# Editing a minibinder against a streptococcal single-stranded DNA-binding protein

Target, single-stranded DNA-binding protein from Streptococcus: MNNTNLIGRLTKKAELYQTPDKKTYARFTIAINRKKKAGGSGSEADFIPCIIWGKAAENLVNWTDKGTLISLEGELRTRNYEKDGQRHFVMEVWSTFFQVLSKPANDN

Starting minibinder, 83 residues: SPTPAQLVRFLGRLPSFLPEEVRNFYRQARQLLQRIQQGDREAMRELRRLIEHKREKHGKNEPYYGNMFDQLEEALEEEERRQ

This is the structural model for those sequences.
Amino acid sequence: MNNTNLIGRLTKKAELYQTPDKKTYARFTIAINRKKKAGGSGSEADFIPCIIWGKAAENLVNWTDKGTLISLEGELRTRNYEKDGQRHFVMEVWSTFFQVLSKPANDN
Amino acid sequence: SPTPAQLVRFLGRLPSFLPEEVRNFYRQARQLLQRIQQGDREAMRELRRLIEHKREKHGKNEPYYGNMFDQLEEALEEEERRQ
Repeated sequence: MNNTNLIGRLTKKAELYQTPDKKTYARFTIAINRKKKAGGSGSEADFIPCIIWGKAAENLVNWTDKGTLISLEGELRTRNYEKDGQRHFVMEVWSTFFQVLSKPANDN
Repeated sequence: SPTPAQLVRFLGRLPSFLPEEVRNFYRQARQLLQRIQQGDREAMRELRRLIEHKREKHGKNEPYYGNMFDQLEEALEEEERRQ
């Protein structure tokens, strides 16, 4: 079973992309605050890279902005890429559902 | 494509601090999806009517509804293919 459920805020406005075969997707990152420990200073967050496809990608871009709070369900996937002769390993969420939990901040 | 079962699970995890009208819509949709899982074809028609009605009424609340409408419609289409 590979399923993850996250609530977090977009770190920036998401952008639409297209594959060569015309499939639409969006890549975005959500920030998830960690629970503060007693006596600790500051706050820590996890930054989770995500991808979403198709109509949901268009909806994500149309209905969210930097700082929008969303609920997200998907599965963890990995990929490798090579840069400057080094192999890099990336874990990201392939999103199935999202839902806006706060309205966009700007009405204007 | 999303299924009724997947959406029932997802809608059951949404937080309670959403606006009351939005929460009421999600609760109604979730209840209809549960009936659809049990083979209730009338629930499928009821859910389509609910989506149509909500599309007509929600101005500034589109961010809460727009993607959910598409997800629900996809689940209905998937269920129709299975039946």

The site lies mostly on the target's strands, where hydrophobic F97, F98, V100 and L101 mix with polar N5, E73 and Q99. A helical stretch of the target adds K55, N59 and W63. The binder meets this surface mainly with helix 1, the loop after it and helix 4.

Nothing here is measured: all structures and effects on binding are computed predictions.

## Step 1: E62→M/D70→F

Is the E62→M/D70→F variant predicted to be the better binder here? No, it is predicted to be worse, so the starting design stays.

Both edits trade an acid on helix 4 for a hydrophobic side chain. M62 still rests on target W63, and F70 on target K55, but phenylalanine cannot make the hydrogen bond that D70 makes to target N59. Elsewhere, binder F10 gains target L72 and binder P63 loses target V100. The missing bond may contribute, though the two edits cannot be judged separately.

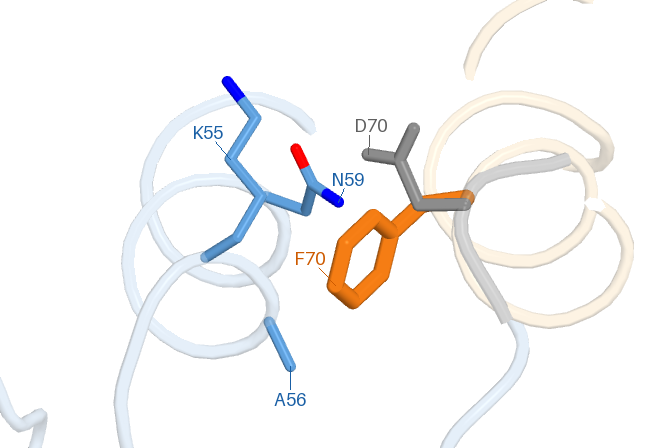
D70→F near target K55, A56 and N59, with the old side chain in gray, the new one in orange and target residues in blue. These views use one predicted model apiece and draw its polar contacts as dashes; a bond that most other predictions lack is treated as absent in the text.

## Step 2: Q71→A

If we make Q71→A, do we lose affinity? Yes, predicted affinity falls sharply, and the edit is dropped.

On helix 4, Q71 lies against target F97 and hydrogen-bonds to the backbone of target F98. Alanine has neither the reach nor the amide for this, and the variant has no reliable modelled position on the target. The glutamine probably helps fasten the helix to the strand.

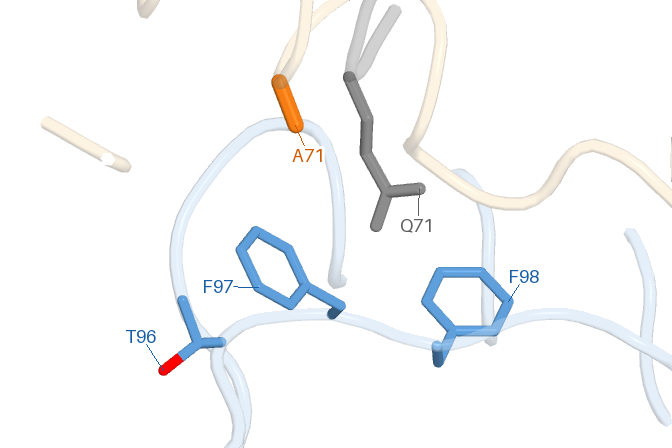
Q71→A beside target T96, F97 and F98.

## Step 3: P63→W

Can the P63→W variant out-bind the best design so far? Yes, it is predicted to, and it becomes the new best.

Binder P63, early in helix 4, touches target W63, V100 and P104. Tryptophan keeps the first two and exchanges P104 for K103. Meanwhile, binder F17 loses target L69, and binder Y64 loses target S102 and K103. The broad ring may cover this patch better, or the helix may simply settle better without proline's rigid backbone.

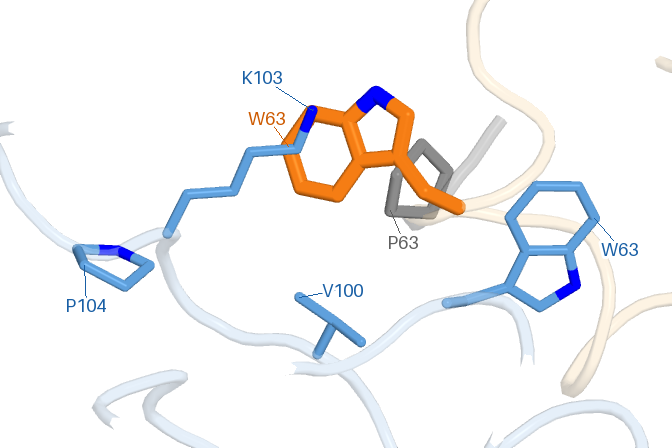
P63→W among target W63, V100, K103 and P104.

## Step 4: L14→I

Does the L14→I variant still hold onto the target as well as before? No, it is predicted to hold on less well, so L14 stays.

This residue sits in the loop after helix 1 and touches target Q99 in either form, so the contacts do not explain the loss. Isoleucine branches closer to the backbone than leucine, which may suit the loop's shape less well.

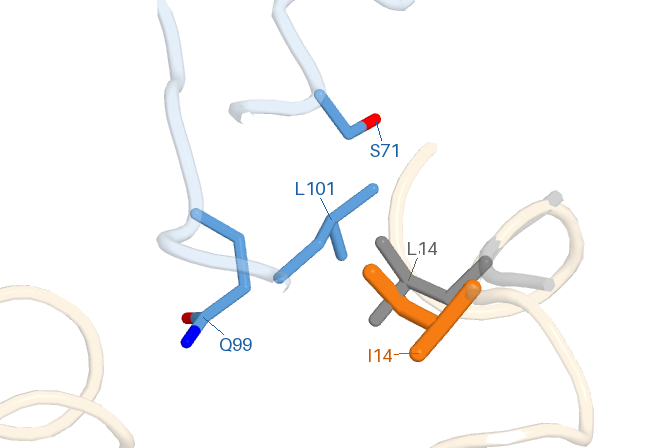
L14→I near target S71, Q99 and L101.

## Step 5: L7→R/E62→D

Will L7→R/E62→D let the binder engage the target more strongly? No, predicted binding is far weaker, and neither edit is kept.

Beforehand, L7 on helix 1 leans on target F97, and E62 on helix 4 leans on target W63. Afterwards, the complex cannot be modelled with confidence. One edit brings charge into a hydrophobic contact and the other shortens a side chain; this step alone cannot divide the blame.

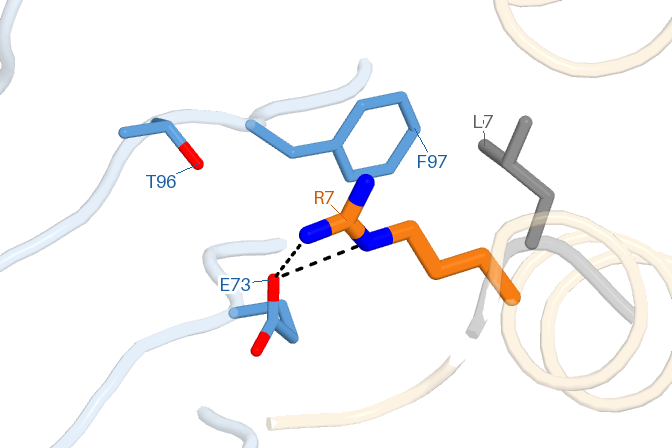
L7→R with target E73, T96 and F97.

## Step 6: L7→R

Does L7→R alone reduce the binder's affinity for the target? Yes, it greatly reduces predicted affinity, and L7 stays.

Again the binder finds no dependable placement, so this edit is enough to account for the loss in step 5. Leucine offers target F97 a compact, nonpolar partner. Arginine's long, charged side chain probably fits poorly in that space and is costly to withdraw from water.

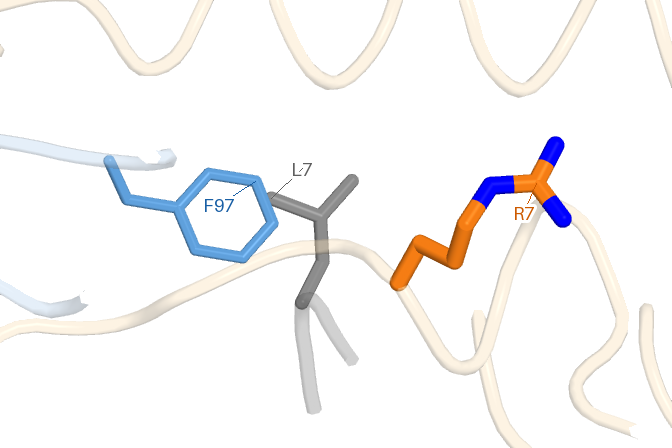
L7→R beside target F97, with the variant laid onto the earlier design's pose.

## Step 7: L14→I/L76→I

Is the L14→I/L76→I variant predicted to be the better binder? No, it is predicted to be worse, and both leucines remain.

Binder position 14 keeps its contact with target Q99, while position 76 on helix 4 makes no lasting contact with the target before or after. The result resembles that of L14→I alone, so the second edit brings no evident rescue.

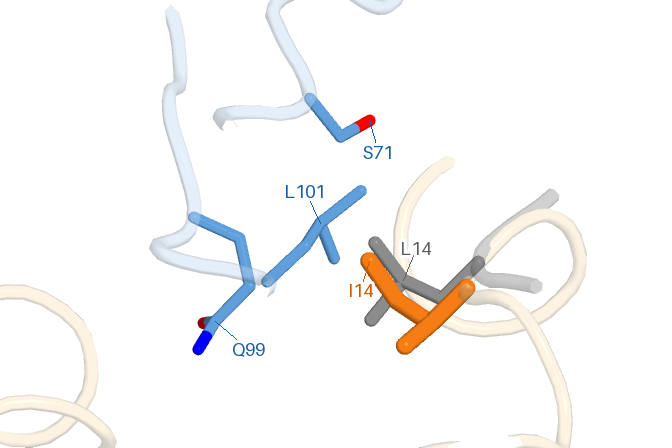
L14→I alongside target S71, Q99 and L101.

## Step 8: F10→R

If we make F10→R, do we lose affinity? Yes, computed affinity falls steeply, and F10 is retained.

From helix 1, F10 spreads across target S71, E73, F97, F98 and Q99. Arginine keeps only E73 and F97 of these, adding a salt bridge to the former and a hydrogen bond to target T96. Binder W63 and N67 also gain contacts, but binder P2, Q6 and L7 all come away from target F97. New polar bonds apparently cannot replace the packing organized around the aromatic ring.

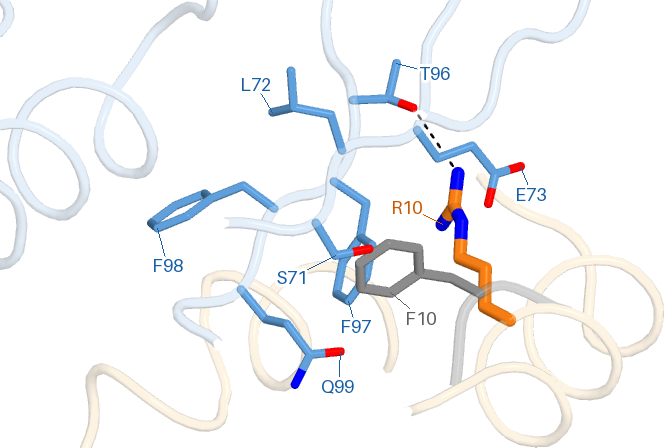
F10→R among target S71, E73, T96, F97, F98 and Q99.

## Step 9: Q6→D

Can the Q6→D variant out-bind the best design so far? No, the prediction is roughly a tie, and Q6 stays.

Aspartate touches target F97 from helix 1, as glutamine does, and binder R13 picks up a hydrogen bond to target N3. Position 6 seems to accept a shorter, acidic side chain, and the extra bond brings no clear benefit.

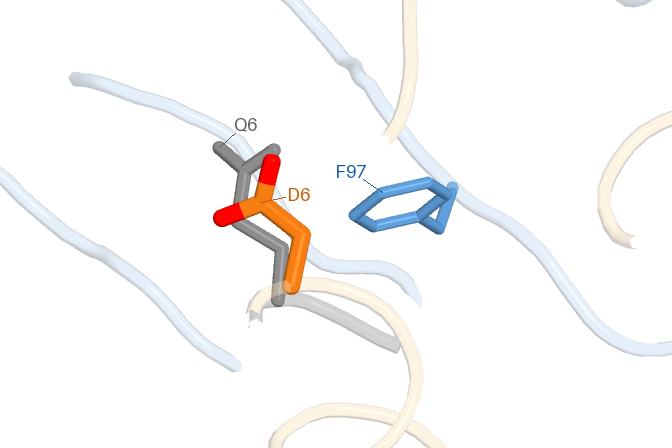
Q6→D next to target F97.

## Step 10: L7→P

Does the L7→P variant still hold onto the target as well as before? No, its predicted hold is much weaker, and the edit is discarded.

The leucine that meets target F97 is gone, and no convincing bound arrangement emerges. Proline lacks the backbone NH used in helical hydrogen bonds, so it may distort helix 1. Since arginine also fares badly here, losing leucine's packing is a plausible shared cause.

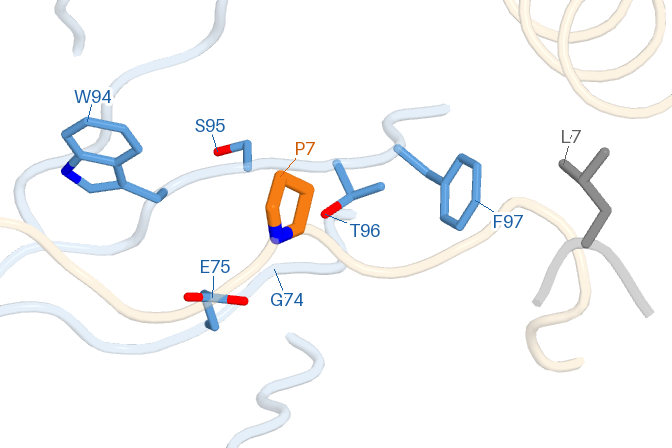
L7→P laid onto the earlier design's pose, near target G74, E75, W94, S95, T96 and F97.

## Step 11: L18→P

Will L18→P let the binder engage the target more strongly? No, it is expected to engage far less strongly, so L18 stays.

In the loop after helix 1, L18 joins binder P15 and F17 around target L101. With proline, the binder's placement becomes uncertain. The edit may both thin this hydrophobic cluster and force the loop into an unsuitable shape.

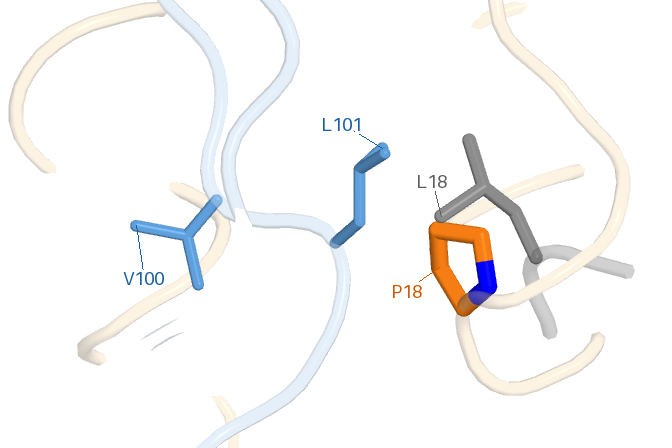
L18→P near target V100 and L101.

## Step 12: W63→I

Does W63→I in the binder reduce its affinity for the target? No, predicted affinity is about unchanged, and the best design so far keeps its tryptophan.

Isoleucine maintains contact with target W63 and V100 but not K103, while binder F17 regains target L69. An aromatic ring therefore seems unnecessary here, and the gain in step 3 may owe more to removing proline.

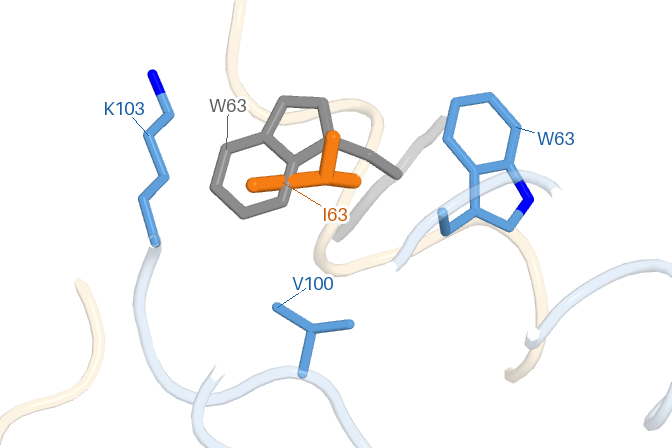
Binder W63→I with target W63, V100 and K103.

## Step 13: R13→L/E62→D

Is the R13→L/E62→D variant predicted to be the better binder? No, it is predicted to be comparable, and it is not carried forward.

On helix 1, leucine still touches target N5 but gives up arginine's hydrogen bond to it and the salt bridge to target E73. On helix 4, the shorter D62 only grazes target W63. Binder F17 regains target L69. The lost polar bonds may be worth little because water competes for them, although the two edits could also offset each other.

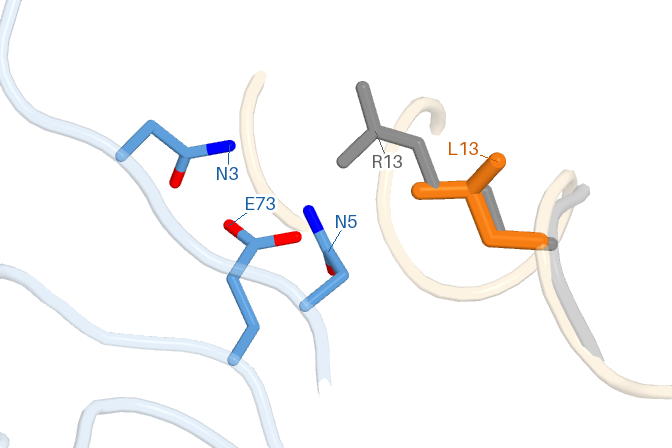
R13→L near target N3, N5 and E73.

## Step 14: Y26→F/W63→A

If we make Y26→F/W63→A, do we lose affinity? No, we gain predicted affinity, and both edits enter the best design so far.

On helix 2, F26 stays against target Q99 without tyrosine's hydroxyl and its hydrogen bond to that residue. On helix 4, A63 touches target W63 but no longer V100 or K103. Binder F17 regains target L69.

These mostly reduced contacts do not readily explain the gain. Alanine favors helices, and phenylalanine is easier to bury than tyrosine, but neither edit is tested alone, so neither can take the credit.

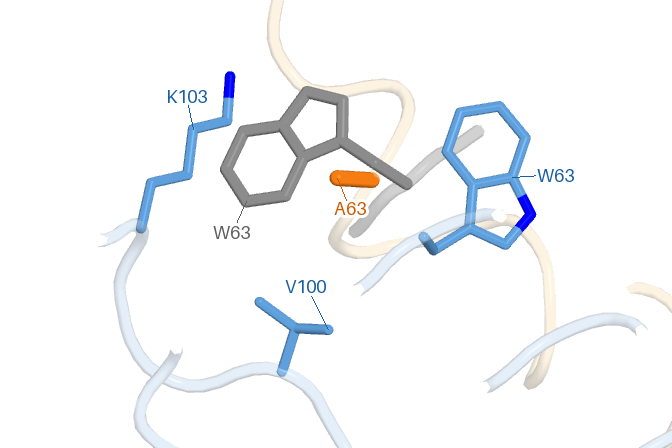
Binder W63→A beside target W63, V100 and K103.

## Step 15: Q6→R/A63→F

Can the Q6→R/A63→F variant out-bind the best design so far? No, it is predicted to fall far short, and it is set aside.

R6 keeps target F97 and adds a salt bridge to target E73, while F63 reaches beyond target W63 to V100, K103 and P104. Binder F10 and N67 gain contacts too. However, binder P15 loses target I7, binder F17 loses target L69, and binder Y64 loses its backbone hydrogen bond to target Q99.

The larger side chains may together shift the binder out of its preferred seat. Bulk at position 63 is an incomplete explanation, since tryptophan is accepted there in step 3.

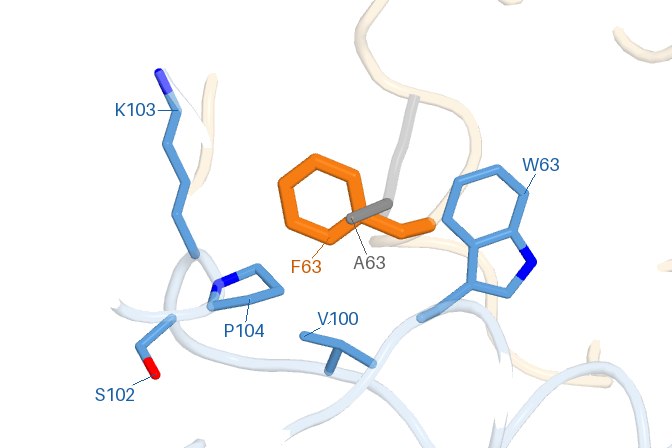
A63→F among target W63, V100, S102, K103 and P104.

## Step 16: L14→I

With F26 and A63 now in the binder, does the L14→I variant hold onto the target as well as before? No, it is predicted to hold on far less well, and L14 stays.

Both side chains again touch target Q99, leaving the loss unexplained by contacts. Every variant carrying this edit does worse, which suggests that leucine's particular shape matters in this loop.

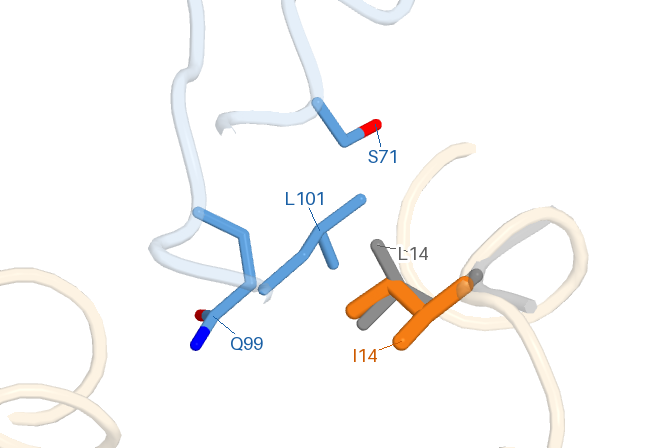
L14→I with target S71, Q99 and L101.

## Step 17: F17→K/N67→L

Will F17→K/N67→L let the binder engage the target more strongly? No, modelled binding is far weaker, and both edits are dropped.

Binder F17 reaches from the loop to target L69 and L101. On helix 4, N67 sits against target N59 and F98, hydrogen-bonding to the former and to the backbone of the latter. Lysine brings charge to a nonpolar patch, leucine's side chain cannot make those bonds, and the variant cannot be placed reliably. Either edit, or both, could be responsible.

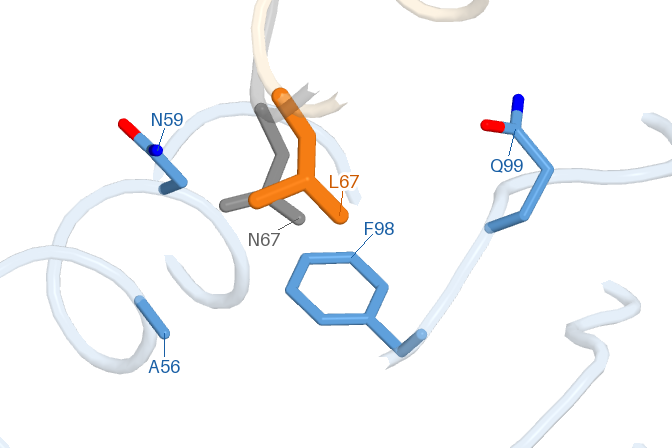
N67→L near target A56, N59, F98 and Q99.

## The final design

The overall best comes from step 14. It differs from the start by Y26→F/P63→A and is predicted to bind far better, with a confidently modelled interface.

Final sequence: SPTPAQLVRFLGRLPSFLPEEVRNFFRQARQLLQRIQQGDREAMRELRRLIEHKREKHGKNEAYYGNMFDQLEEALEEEERRQ

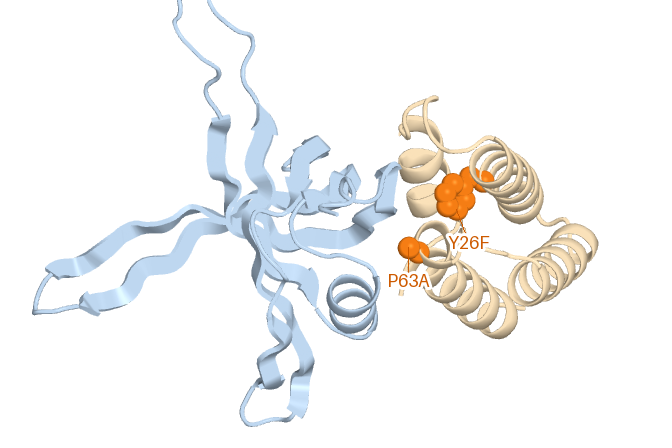
The final complex, with the target in pale blue, the binder in pale orange and the changed side chains, F26 and A63, as orange spheres.

## What this target wants from a binder

The predictions favor well-fitted hydrophobic side chains along the target's strands. Binder L7 and F10 cover target F97, binder L14 and F26 meet target Q99, and binder P15, F17 and L18 gather around target L101. Single edits give the clearest support for leucine at 7, 14 and 18 and phenylalanine at 10.

On helix 4, they favor keeping polar side chains: Q71 beside target F97, and N67 and D70 hydrogen-bonded to target N59, although the evidence for the last two comes from paired edits. Binder Y64 lies along target Q99 to S102 and binder R9 pairs with target E73, but neither is tested.

Binder position 63 is more permissive, with alanine sufficient alongside F26. Aspartate at 6 is tolerated, as is leucine at 13 together with aspartate at 62.

The predictions argue against arginine at binder positions 7 or 10, proline at 7 or 18, isoleucine at 14, alanine at 71, and the pairs E62→M/D70→F, Q6→R/A63→F and F17→K/N67→L. They favor preserving the existing hydrophobic fit over adding salt bridges or bulk at its expense.